Mutating a minibinder against a bacterial plasmid stabilization protein

The target is a bacterial plasmid stabilization protein.

Target sequence: MDYKIEIKKSAQKELKNLPNKELKRVIEKISSLATNPRPTECKKLSGDEKYRVRIGNYRILYSIEDNILTIFIIKVGHRKNVYE

Starting binder, 94 residues: QSEEELDALYEAAVHAFARFIVYLIDNGASIEFIERLIRTFVEGNVGDWGMMDISDFGEQLLESDNPRYREVGRRVERVREDKVRREDARRRQQ

Predicted complex (target, then binder):
Amino acid sequence: MDYKIEIKKSAQKELKNLPNKELKRVIEKISSLATNPRPTECKKLSGDEKYRVRIGNYRILYSIEDNILTIFIIKVGHRKNVYE
Amino acid sequence: QSEEELDALYEAAVHAFARFIVYLIDNGASIEFIERLIRTFVEGNVGDWGMMDISDFGEQLLESDNPRYREVGRRVERVREDKVRREDARRRQQ
């Protein structure tokens, strides 16, 4: 069963800033969630059905609303060194 | 106060906290004391992006050549997973 992908405006802005090569990889990963919303490599971040997946050095934060078969892409960001 | 502004504040708070933890590791603080600080911070509200940064912090520590960093990284992941598990349990009761 396929989930609908909706990308929040703030995440659209983050995607627009990606280099074309990385954008293609990230979009392919996002698209794959439509048929596999909880892939083995995902990490659950909260009890509110928010999850993270990775592709290369990028992280994708998304939420799943199973009742309406919809995935919301909330944030896309580059992995950062959290400490120096 | 927008959602974006809150996310930025949580991110900055997590990064500042992470630097403080690394300072403590480098200066010989006990692992048990460090874990208590991590638990207190994570069990507060760090937001969803903050939880992402906590996960990144734990993973960075686990990649270190320093065994004290790796042990603290294991504690970070345990604390993060415990929080999510408790939230899952609470949600299923409703």

All structures and outcomes here are model predictions, and none comes from an experiment.

1. Q: Is M52->K predicted to enhance the starting binder's binding to the target? A: No, it greatly reduces predicted binding. M52, in helix 3, lies against target L45, R52, R59 and L61. With lysine, no reliable complex emerges, probably because a positive charge sits badly among leucines and arginines. The starting binder remains the working design.

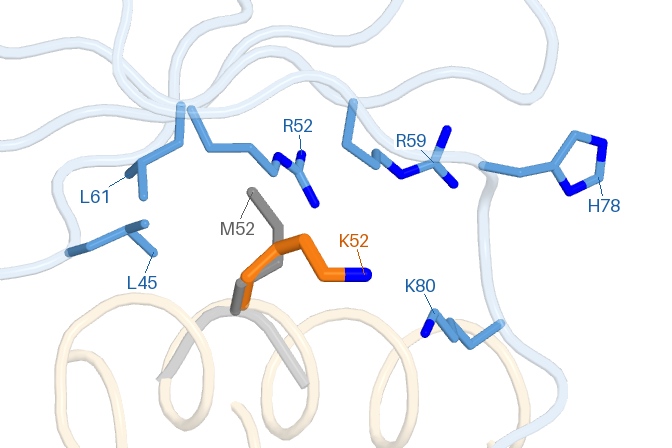
M52->K near target L45, R52, R59 and L61, with the old side chain gray, the new one orange and target residues blue. These views use one predicted model apiece and draw its polar contacts as dashes; the discussion ignores those that don't recur across predictions.

2. Q: Does Q60->E represent a predicted improvement? A: No, it is about level and is not kept. Q60, in helix 3, hydrogen-bonds to target N81 and the V82 backbone and rests against Y83. Glutamate loses the hydrogen bond to N81 but keeps the backbone bond and the packing, so its similar shape appears sufficient.

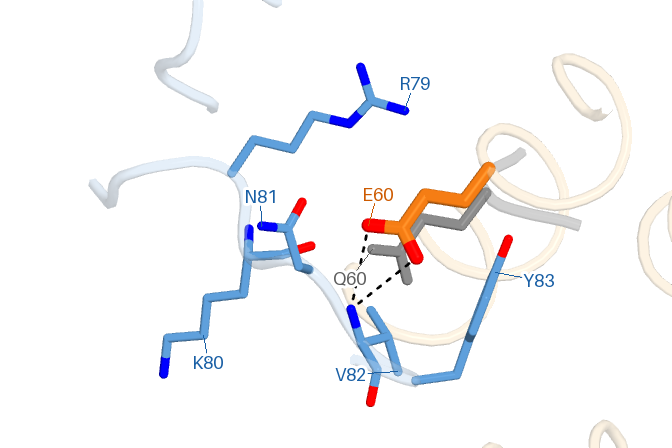
Q60->E beside target N81, V82 and Y83.

3. Q: What is the predicted effect of R91->L? A: Neutral. R91, in helix 4, forms a salt bridge with target D48 and a hydrogen bond to the G47 backbone. Leucine simply leans on both residues, suggesting that those polar bonds are replaceable. The working design is unchanged.

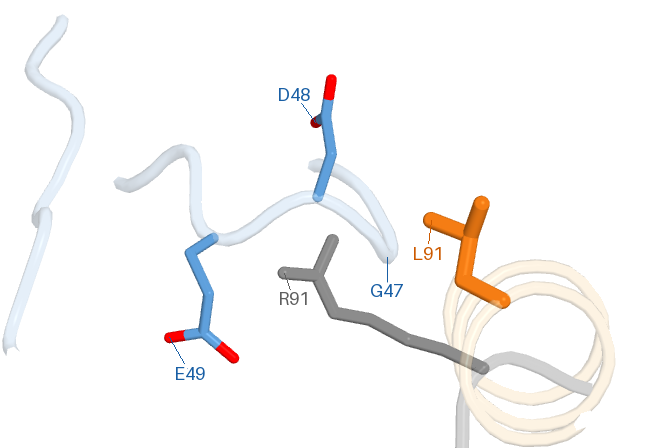
R91->L beside target G47 and D48.

4. Q: Could E59->Y boost predicted affinity? A: No, it likely reduces it, and E59 stays. This helix 3 glutamate pairs with target K43, R52, R54 and R59. Tyrosine lies against target R54 and R79 but cannot offset the cluster's positive charge, the probable cause of the decline. Binder D56 gains a salt bridge to target R52, while binder S55 loses its bond to K43.

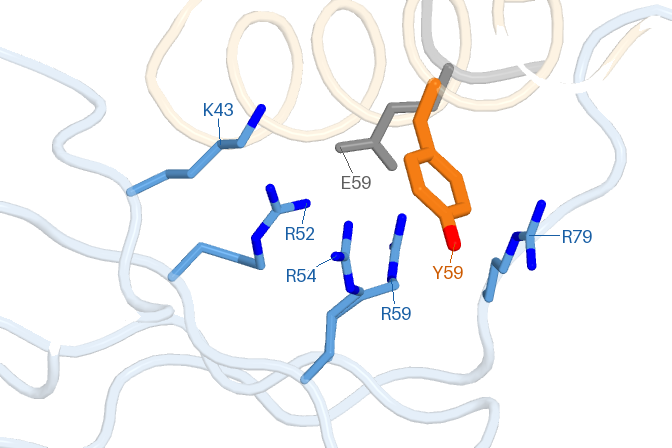
E59->Y among target K43, R52, R54, R59 and R79.

5. Q: Is R91->F expected to enhance binding? A: No, predicted binding is essentially unaltered, and arginine stays. Like leucine, phenylalanine trades the polar bonds to target G47 and D48 for packing. The larger ring brings no evident benefit.

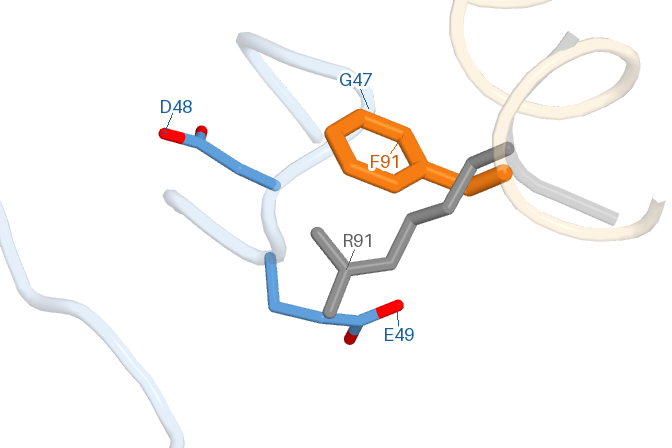
R91->F beside target G47 and D48.

6. Q: Does T40->P improve modelled binding? A: Yes, it is an improvement and joins the working design. Neither residue at this helix 2 position touches the target consistently, so contacts do not explain the gain. Proline restricts the backbone and might influence the binder's shape, but that is conjecture.

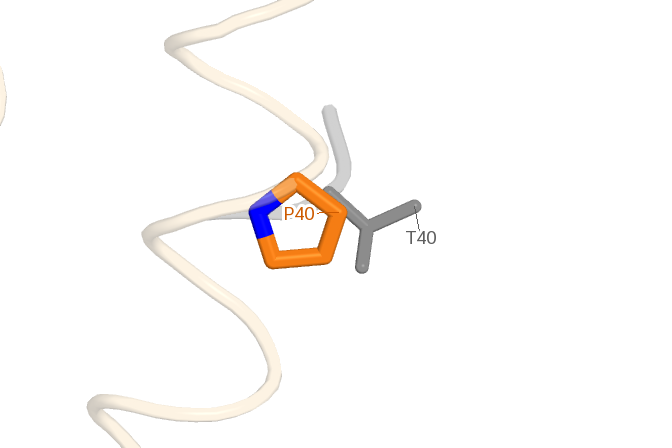
T40->P, with no target residue close enough to draw.

7. Q: How does S55->V affect predicted binding? A: Positively, and it is carried forward. In helix 3, serine's hydrogen bond to target K43 gives way to valine packing against K43 and R52. Binder H15 also reaches target K80, and binder M51 reaches target L45. Lysine and arginine have long hydrocarbon stems, which plausibly suit a small nonpolar neighbor.

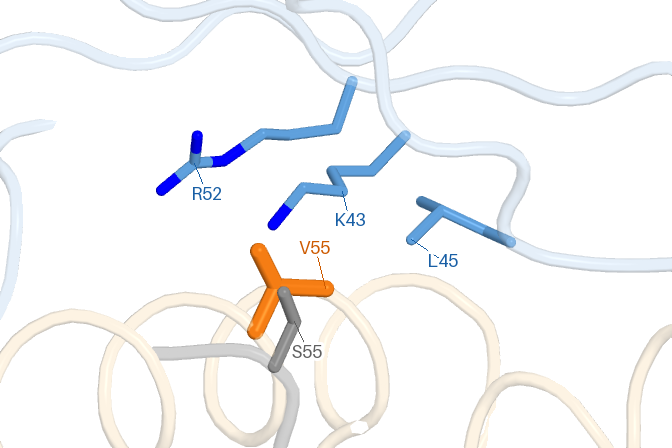
S55->V near target K43, L45 and R52.

8. Q: Could D48->A strengthen binding in the model? A: No, it likely stays level, so the mutation is dropped. Binder D48, in helix 3, touches target K50 and L61 and forms a salt bridge with K50. Alanine retains contact with both, suggesting that the charge pair contributes little.

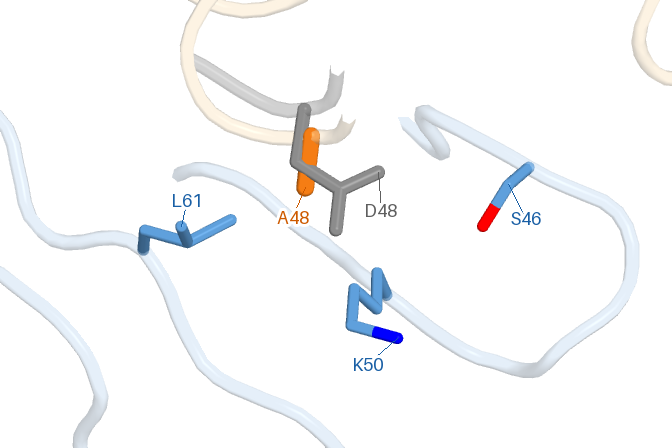
D48->A near target S46, K50 and L61.

9. Q: Is Y69->R predicted to enhance binding? A: No, it reduces predicted binding, and Y69 stays. This helix 4 tyrosine rests against target Y83, which arginine only grazes. Binder M51 also loses target L45, and binder V55 loses target R52. An aromatic ring seems a better partner for Y83 than a flexible, charged chain.

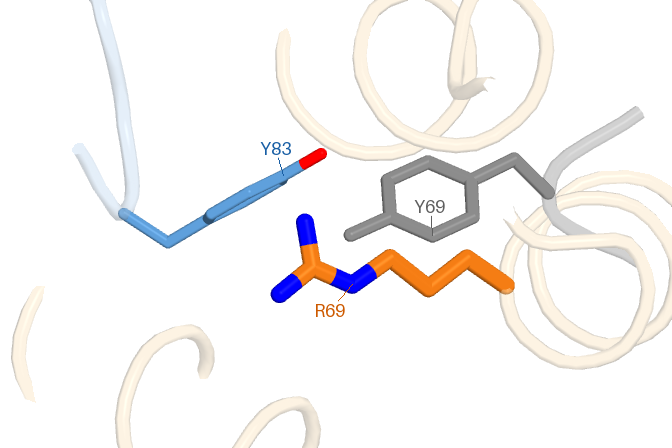
Y69->R beside target Y83.

10. Q: Is Q60->Y an improvement in computed binding? A: No, it is a regression and is discarded. Tyrosine contacts target Y83 and E84 but gives up N81 and the V82 backbone bond, both of which glutamate still reached. Binder A18 gains target Y83, but binder M52, F57 and Y69 lose target L45, V82 and Y83, respectively. The ring may be too bulky here.

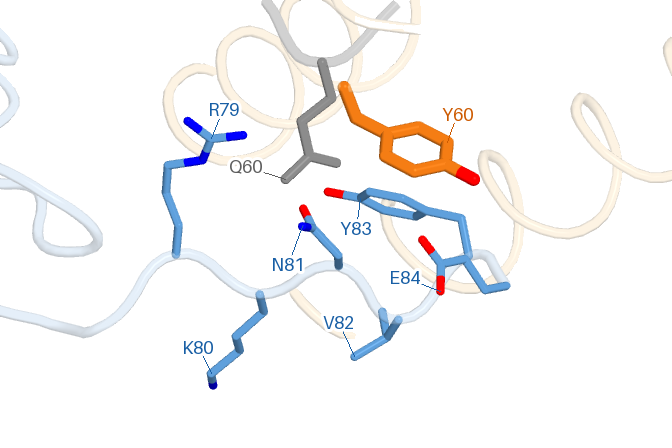
Q60->Y beside target N81, V82, Y83 and E84.

11. Q: What is the predicted effect of V84->Y? A: Negative, so valine stays. Binder V84, in helix 4, nestles against the target loop at K44, L45 and S46. Tyrosine keeps K44 and S46 but misses L45, suggesting that a compact side chain fits best.

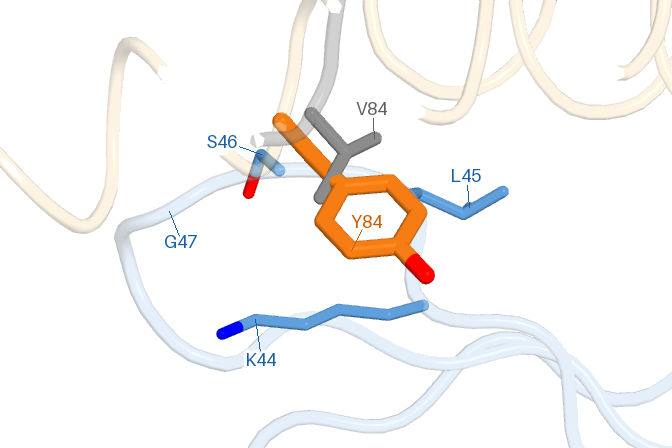
V84->Y against target K44, L45, S46 and G47.

12. Q: Could V84->K boost predicted affinity? A: No, it likely lowers it sharply and is dropped. Lysine also keeps target K44 and S46 while missing L45. In addition, binder V55 loses target R52, and binder E77 loses its salt bridge to K43. Extra positive charge near the target's lysines may explain why this fares worse than tyrosine.

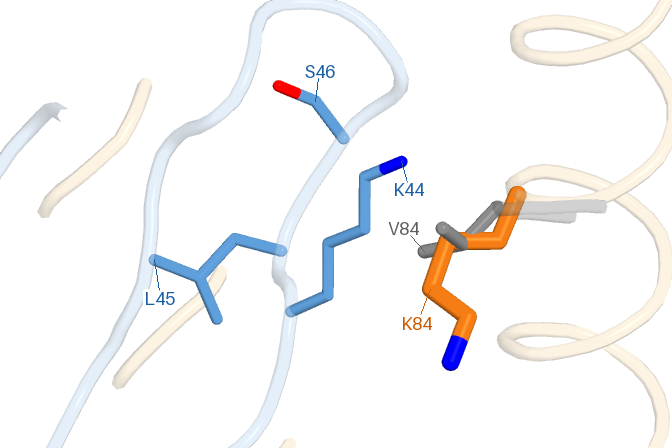
V84->K against target K44, L45 and S46.

13. Q: Does D48->S enhance modelled binding? A: No, it is about the same, and the working design stands. Serine replaces the salt bridge to target K50 with a hydrogen bond and loses the packing on K50 and L61. As with alanine, this position seems to manage without a charge.

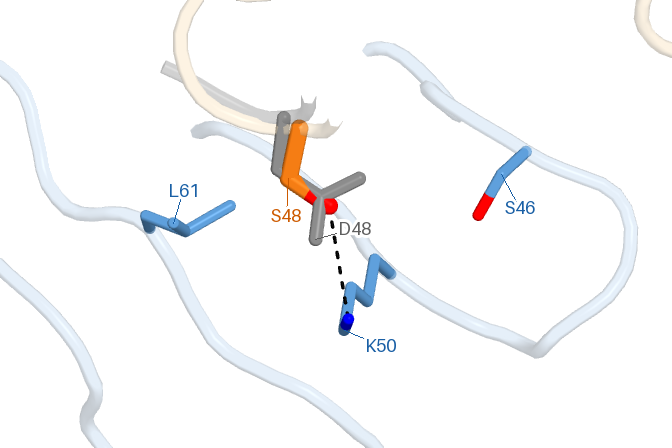
D48->S near target S46, K50 and L61.

14. Q: Does D53->Y represent a predicted improvement? A: No, it is neither better nor worse and is not kept. D53, in helix 3, forms a salt bridge with target R59, whereas tyrosine leans on target K80. Among other shifts, binder H15 trades target K80 for a bond to the V82 backbone, and binder M52 loses target L45 and L61. Gains and losses may cancel.

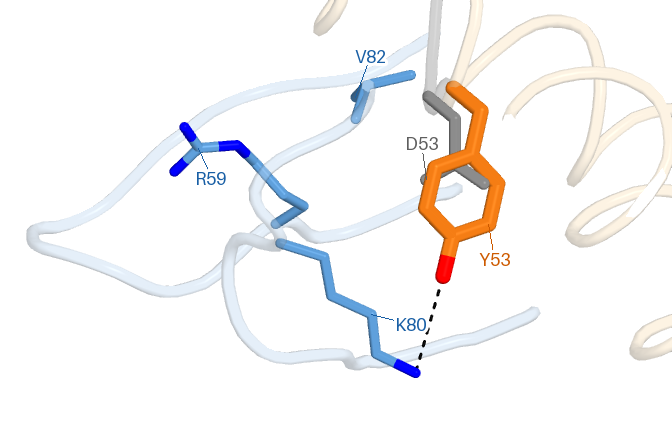
D53->Y near target R59, K80 and V82.

15. Q: What does D56->W do to predicted binding? A: Harms it, and badly, so D56 stays. This helix 3 aspartate pairs with target R52 and R59. Tryptophan lies against target R59, R79 and K80 without balancing their charge, and neighboring binder contacts to target L45, R52 and R59 disappear. Lost charge and added bulk probably both matter.

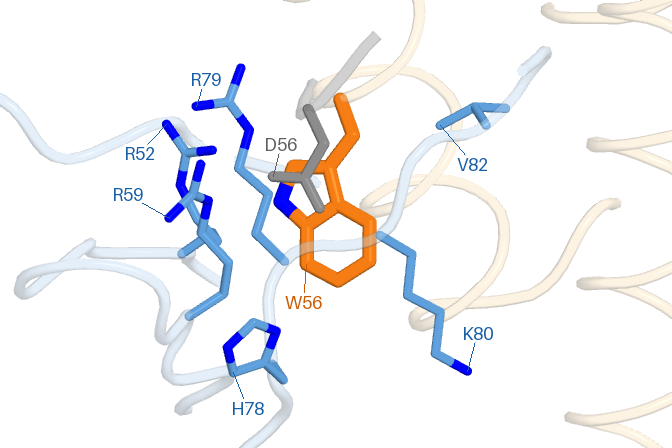
D56->W among target R52, R59, R79 and K80.

16. Q: Could D53->S strengthen binding in the model? A: Yes, it likely does, and it enters the working design. Serine gives up the salt bridge to target R59 and only brushes V82. Binder H15 and D56 also lose packing on target K80 and R59, respectively. These losses do not explain the gain, although both mutations here suggest that this salt bridge is dispensable.

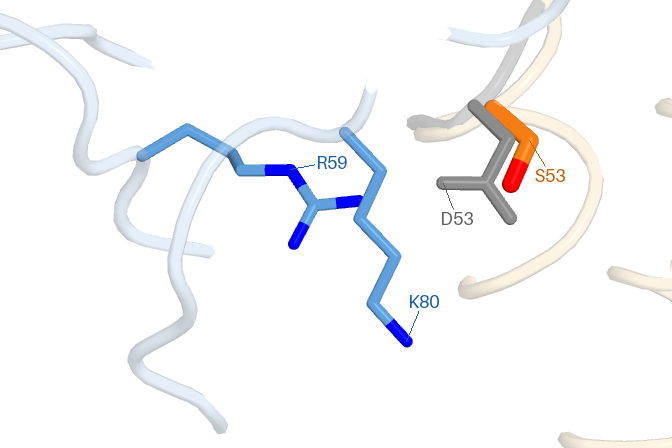
D53->S near target R59 and K80.

17. Q: Is V14->A expected to enhance binding? A: No, it greatly reduces predicted binding, and V14 stays. This helix 1 valine only skims target V82, and alanine has no lasting target contact. Despite some new contacts, binder R19 and F57 lose target Y83, and binder E59 loses its salt bridge to R79. Valine may support the binder's own packing and so position other residues.

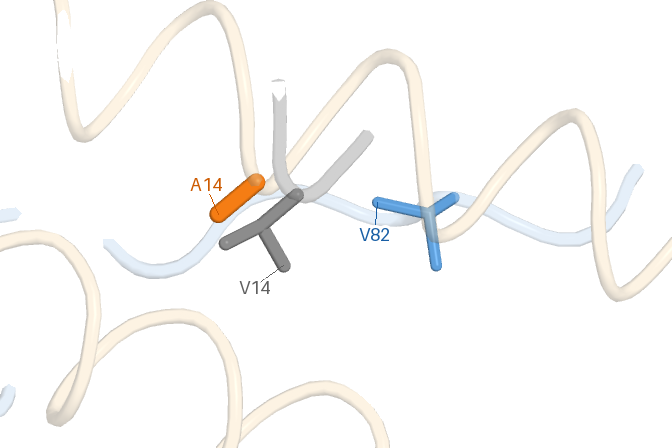
V14->A near target V82.

18. Q: Is D7->Q an improvement in computed binding? A: Yes, and it is carried forward. D7, in helix 1, forms a salt bridge with target K75, while glutamine makes no persistent contact. Binder M52 now lies against K75, and binder H15 regains target K80. Releasing K75 may permit better packing, though the link is uncertain.

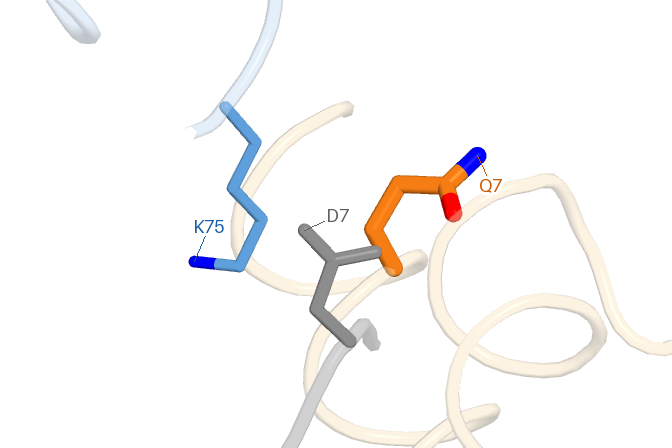
D7->Q near target K75.

19. Q: What is the predicted effect of E59->R? A: Negative, and strongly so. In the working design, E59 pairs with target K43, R52, R54 and R79. With arginine, the model finds no trustworthy binding arrangement, so E59 stays. Tyrosine removed the negative charge and arginine reverses it, so repulsion plausibly explains the larger decline.

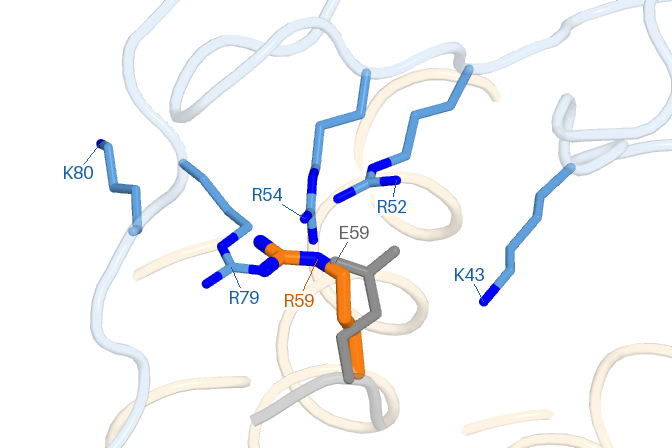
E59->R overlaid on the earlier design's pose, near target K43, R52, R54 and R79.

The best design carries D7->Q/T40->P/D53->S/S55->V. It is predicted to bind far better than the starting binder, with a confidently modelled interface.

Final sequence: QSEEELQALYEAAVHAFARFIVYLIDNGASIEFIERLIRPFVEGNVGDWGMMSIVDFGEQLLESDNPRYREVGRRVERVREDKVRREDARRRQQ

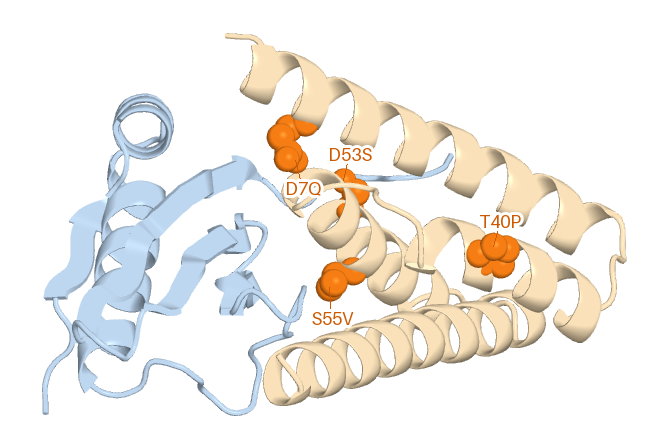
The final complex, with the target pale blue, the binder pale orange and the side chains that differ from the start as orange spheres.

The predictions favor a binder whose helix 3 meets the target's positive patch of K43, R52, R54, R59 and R79 with acidic side chains at 56 and 59. Beside these, they favor nonpolar packing: binder M52 against target R52, R59, L61 and K75, binder V55 against target K43 and R52, and a compact valine at 84 against the target's K44 to S46 loop.

Around target V82 and Y83, the predictions favor an aromatic residue at binder 69 and glutamine or glutamate at 60 to bond with the V82 backbone. They also favor keeping binder V14, despite its scant direct contact.

The salt bridges from binder positions 7, 48, 53 and 91 appear optional. Q7 and S53 are preferred to the original aspartates, and P40 helps for reasons the contacts do not reveal. The predictions argue against positive charge at binder 52, 59, 69 and 84, and against bulky rings at 56, 59, 60 and 84.